# Substitutions in a minibinder against a Bacillus fibronectin type III domain-containing protein

Target sequence: MKSKAVEFVTPPKAPENFQYQDLKNKSVKLTWDTVSGAQKYRVYRFSVKIAEVSNPSWSTTYLTPGTAYNFFVTAVGEGGESKQSNWIYFTAPKE

Starting binder: QGLSADEAMREIIRIFVRTNLRINGIKVSRRRLRRLQARMLRALRKFLEREGDDPEEAIQRMLDALNAVFSEFLKEVEEDEDEEEEEEEEED

Computed backbone of the complex, before any changes:
Amino acid sequence: MKSKAVEFVTPPKAPENFQYQDLKNKSVKLTWDTVSGAQKYRVYRFSVKIAEVSNPSWSTTYLTPGTAYNFFVTAVGEGGESKQSNWIYFTAPKE
Amino acid sequence: QGLSADEAMREIIRIFVRTNLRINGIKVSRRRLRRLQARMLRALRKFLEREGDDPEEAIQRMLDALNAVFSEFLKEVEEDEDEEEEEEEEED
Repeated sequence: MKSKAVEFVTPPKAPENFQYQDLKNKSVKLTWDTVSGAQKYRVYRFSVKIAEVSNPSWSTTYLTPGTAYNFFVTAVGEGGESKQSNWIYFTAPKE
Repeated sequence: QGLSADEAMREIIRIFVRTNLRINGIKVSRRRLRRLQARMLRALRKFLEREGDDPEEAIQRMLDALNAVFSEFLKEVEEDEDEEEEEEEEED
């Protein structure tokens, strides 16, 4: 064997096209592109994990009107957790 | 797993503060940082005494409580920086 093969499996790539839609005063939908090798995704607010999901989307009805939000997501696969996606920022409407 | 509730709260606060200081591009003294983290810990303890809500709602309300403390802190930092600038101008 010439390569001295490395047994490590690498983490998935960071999710791309992370964005929000359907923003209302108490709700939002977050979407991103499917990541090859991902078994699940993690959603973070203020860098604190708030959810794990198997599909490349997450929704919530627990926004606080008038509050500023930040999020990023990661993909998790056999090789571990990916780097962060782009960050998204928005302020929930007051009404 | 293996962390006490108190240690878990402190870890969340460390992550939150580091993130928000980075987002806002500010540096603070070690003394201010300790005071901020202590204020946040007190807020979380009071929050958890009231807890009984849906887990997702609870996490969001927790982060909102931390963000409220951080927002007050930012106002304090801005006020101190303004005072420092005024003192420097008066000196000249």

All structures and binding effects described here are computed, and none has been measured.

## Q60M

Q60, in binder helix 3, hydrogen-bonds to target R45 and touches Y62. Does Q60M make a better binder?

Yes, it is predicted to, and this mutant becomes the current lead. M60 lies against target R45, Y62 and Y69 and bonds to R45 through its own backbone, while binder E56 gains a hydrogen bond to target W58. A flexible, nonpolar side chain probably suits these aromatic surroundings.

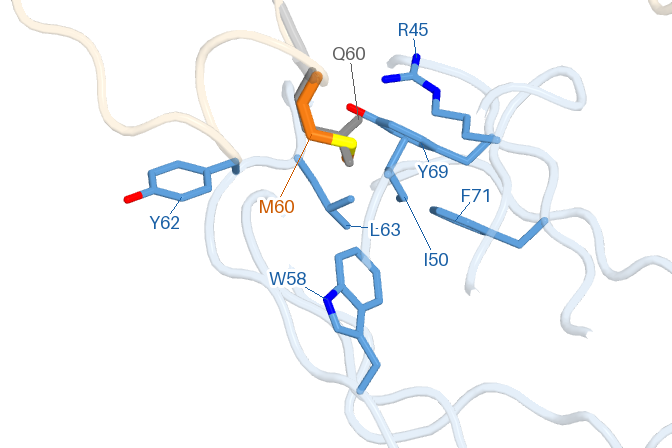
Q60M near target R45, Y62 and Y69, with the old side chain gray, the new one orange and target residues blue. Each close-up shows one of several predicted models, with close polar atoms joined by dashes; a bond that most other predictions lack is treated as absent in the text.

## F16A

F16, in binder helix 1, rests against target F46. Does F16A improve recognition of the target?

No, predicted recognition worsens. Alanine still touches F46, but binder I15 and T19 lose interactions with target S47. A methyl group probably cannot replace the broad contact between aromatic rings.

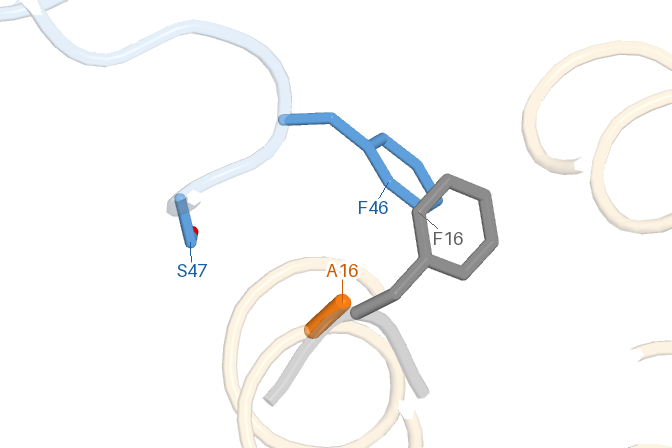
F16A with target F46 and S47.

## T19E

Binder T19, in helix 1, touches target F46, S47 and W87, hydrogen-bonding to S47 and the F46 backbone. Should we worry about what T19E does to binding?

No, predicted binding is about the same, and the current lead stays. E19 keeps only a contact with S47, so the threonine's hydrogen bonds appear dispensable.

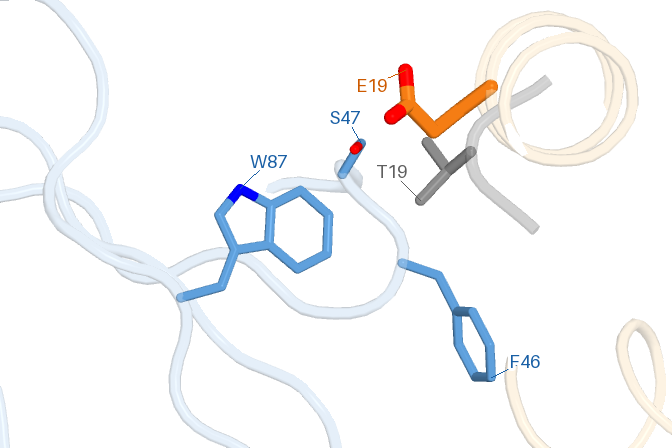
T19E with target F46, S47 and W87.

## F16V

F16V puts a small, branched side chain in place of the ring touching target F46. Is that positive, negative or null for affinity?

Negative, the prediction says. V16 reaches F46, but binder I15 and T19 again lose interactions with target S47. Being nonpolar is apparently not enough here.

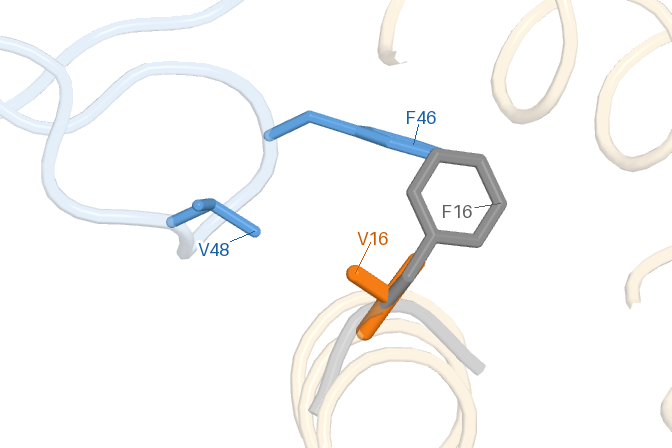
F16V with target F46 and V48.

## F16S

F16S swaps the same ring beside target F46 for a small, polar side chain. Does it make a better binder?

No, a worse one is predicted. S16 touches F46 and hydrogen-bonds to its backbone, which seems a poor trade for the aromatic surface.

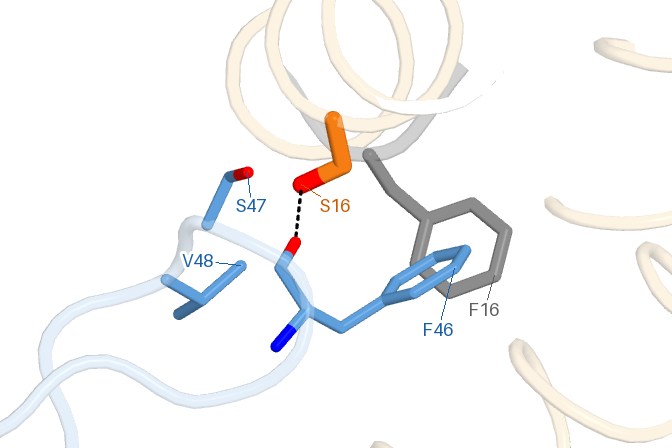
F16S with target F46, S47 and V48.

## F16E

F16E brings a negative charge to where the binder's ring meets target F46. Does recognition improve?

No, it is predicted to worsen greatly. E16 touches F46 and hydrogen-bonds to target S47, while binder I15 and T19 lose contact with S47. Those new bonds probably cannot repay the cost of partly burying a charge.

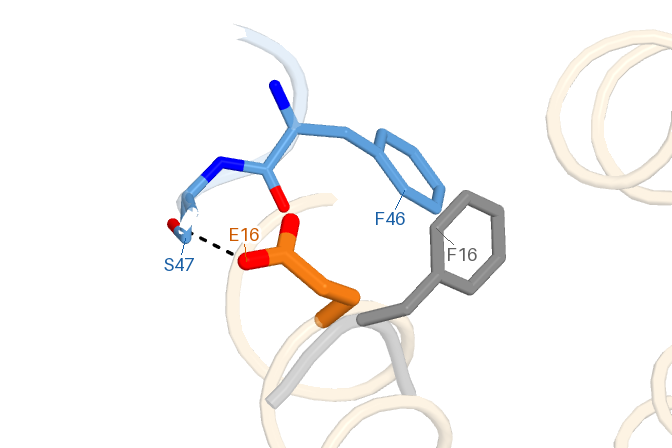
F16E with target F46 and S47.

## F16L

F16L replaces the ring against target F46 with a sizeable aliphatic side chain. Is that cause for concern?

Yes, binding is predicted to worsen, so F16 stays. L16 touches F46 and binder N20 gains hydrogen bonds, but I15 and T19 again lose interactions with target S47. The flat shape of phenylalanine seems to matter along with its hydrophobicity.

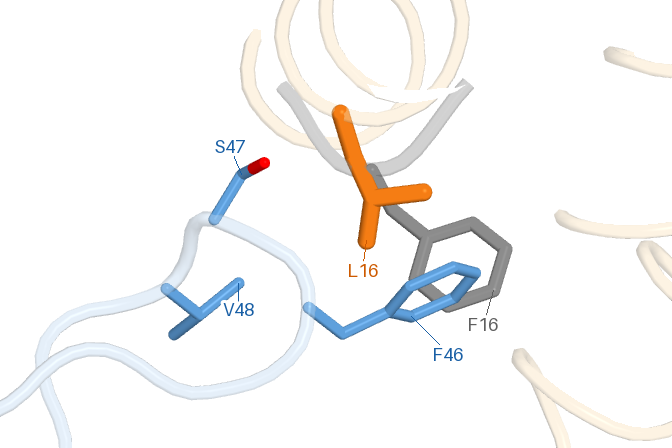
F16L with target F46, S47 and V48.

## E57L

E57, in binder helix 3, touches target Y62. Is E57L positive, negative or null for affinity?

Most likely null, by prediction, and it is not kept. L57 touches Y62 too, suggesting that this contact does not depend on charge.

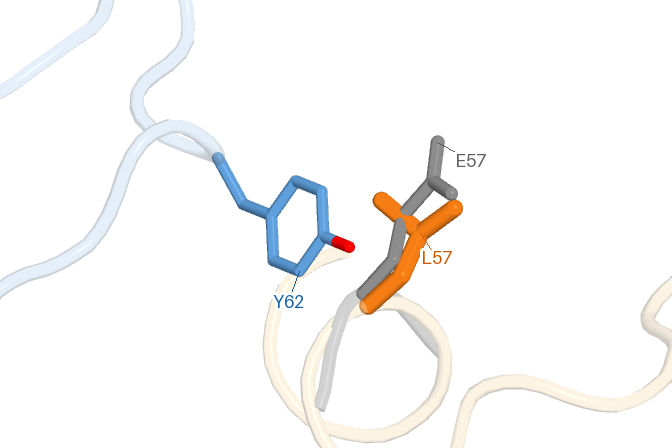
E57L with target Y62.

## I12W

I12, in binder helix 1, only grazes target V48. Does I12W make a better binder?

No, the model predicts a worse one. W12 settles against V48, but binder I15 and T19 lose contact with target S47. The bulky ring may push the helix out of place.

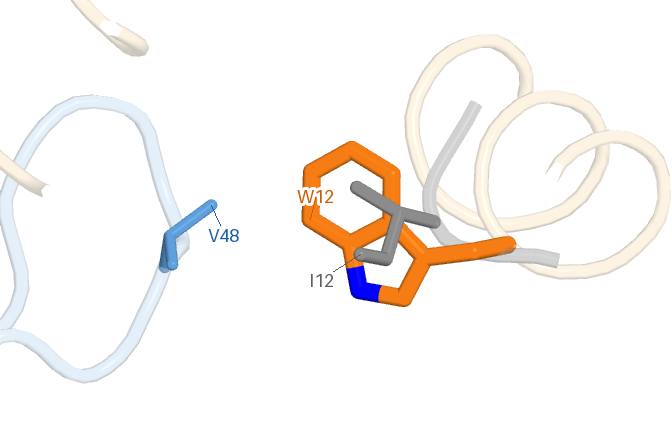
I12W with target V48, the old binder overlaid on the new pose.

## A58L

A58, in binder helix 3, has no consistent contact with the target. Does A58L improve recognition?

Yes, predicted recognition improves, and this mutant becomes the current lead. L58 makes no lasting target contact either, so the contacts do not explain the gain. Leucine might steady the binder's own fold.

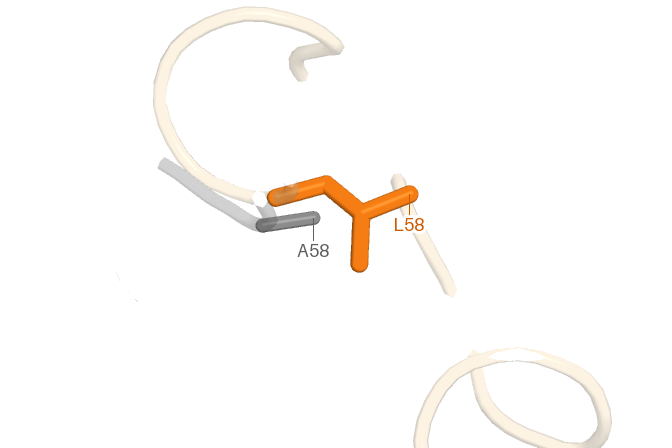
A58L, with no target residue close enough to be drawn.

## M60Y

Binder M60 lies against target R45, Y62 and Y69. Should M60Y worry us?

Yes, binding is predicted to be much worse. Y60 touches target W58 and Y62 but gives up R45 and Y69, and binder E56 loses its hold on W58. A rigid ring probably cannot follow the path of methionine's flexible chain.

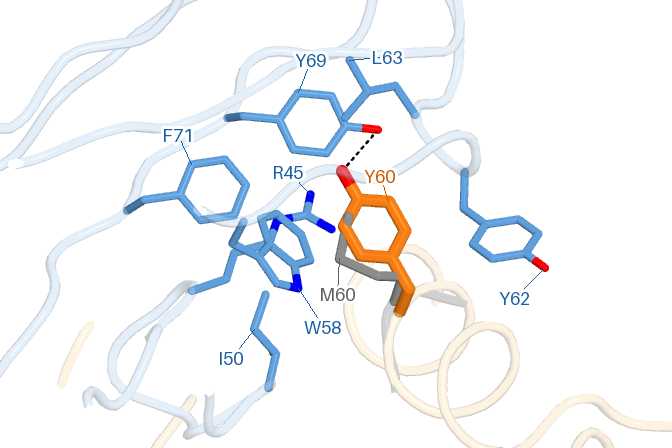
M60Y with target R45, W58, Y62 and Y69.

## L63V

L63, in binder helix 3, sits against target R45 and V48. How does L63V rate for affinity: positive, negative or null?

Negative, according to the prediction. V63 keeps both partners and adds target F46, but binder I15 loses V48 and T19 loses F46. Shorter and less suited to helices, valine may alter how the binder seats.

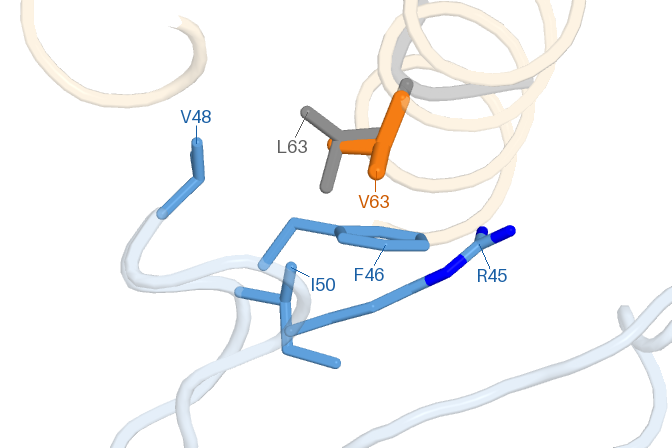
L63V with target R45, F46 and V48.

## F16V with L58 present

The current lead now carries L58, and its F16 still touches target F46. Does F16V make a better binder in this setting?

No, a worse one is again predicted. V16 touches F46, but binder I12 and I15 lose target V48, and T19 loses F46. The ring seems to help position its neighbours in both backgrounds.

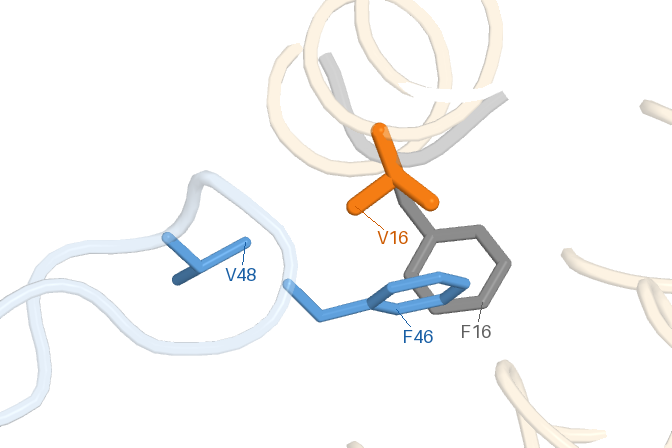
F16V with target F46 and V48.

## N67Q

N67, in binder helix 3, touches target F46. Does N67Q improve recognition?

No, predicted recognition is essentially unaffected, and N67 stays. Q67 keeps F46 and adds hydrogen bonds to target R45 and the A68 backbone. These may merely replace bonds to water.

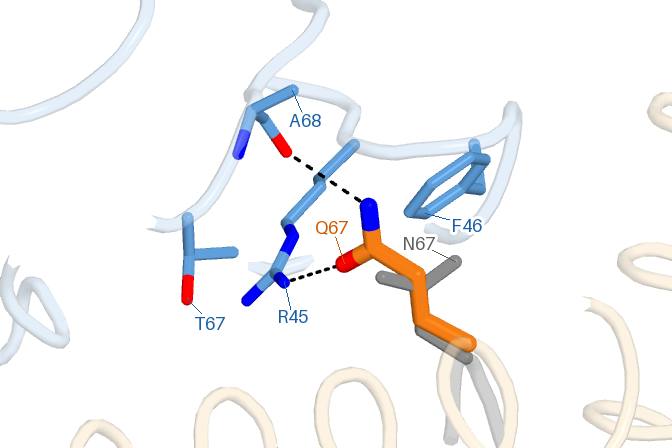
N67Q with target R45, F46 and A68.

## I12F

In the current lead, binder I12 rests against target V48. Is I12F a reason to worry about binding?

Yes, a large loss is predicted. F12 touches V48, but binder I15 loses target S47 and V48, and T19 loses F46. As with tryptophan, a ring here seems to dislodge helix 1.

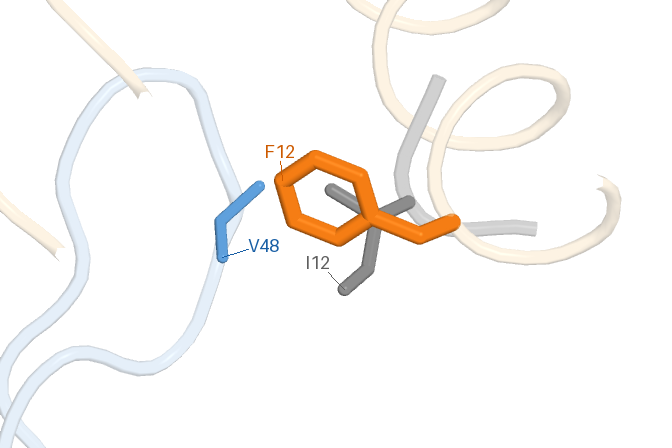
I12F with target V48.

## N20Q/I23M

In binder helix 1, N20 touches target F46 and I23 touches W87. Is N20Q/I23M positive, negative or null for affinity?

Positive, by prediction, and this mutant becomes the current lead. Q20 and M23 keep the same partners, and binder L63 gains contact with target F46. Longer side chains may fit these rings more comfortably, but neither substitution is tested alone, so neither can take the credit.

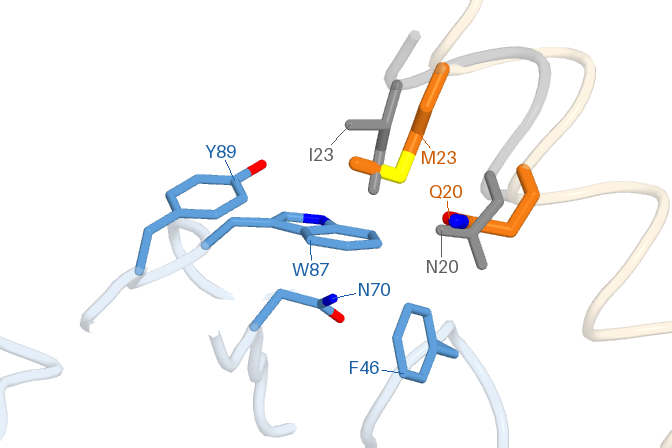
N20Q/I23M with target F46 and W87.

## The resulting design

The best design overall carries N20Q/I23M/A58L/Q60M. It is predicted to bind far better than the starting binder, with a confidently modelled interface.

Final binder: QGLSADEAMREIIRIFVRTQLRMNGIKVSRRRLRRLQARMLRALRKFLEREGDDPEELIMRMLDALNAVFSEFLKEVEEDEDEEEEEEEEED

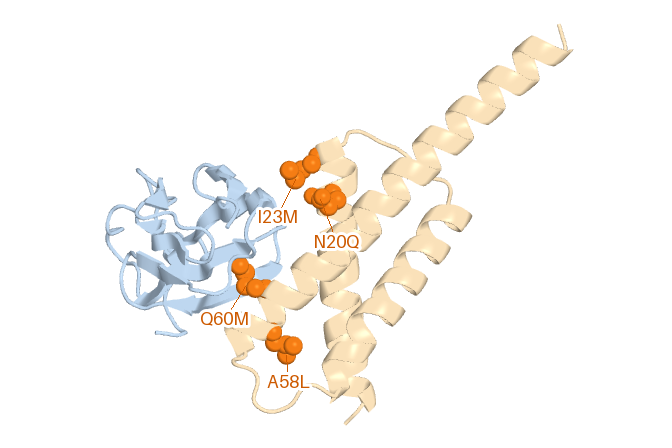
The final complex, with the target pale blue, the binder pale orange and the substituted side chains as orange spheres.

## What this target wants

Around the target's F46–V48 stretch, the predictions favor well-fitted nonpolar side chains: phenylalanine at binder position 16, leucine at 63 and isoleucine at 12. At the target's R45, Y62 and Y69, they favor flexible methionine at binder position 60. They also favor Q20 and M23 as a pair, against target F46 and W87, and L58 away from the target.

Binder positions 19, 57 and 67 tolerate the substitutions tried. Binder D64 forms a salt bridge with target R45, and I15 and I59 add nonpolar contacts, but their importance is untested.

The predictions argue against rings at binder positions 12 and 60, shortening L63, and replacing F16, especially with glutamate. Extra hydrogen bonds alone bring no predicted gain, and close-fitting shape appears to matter more.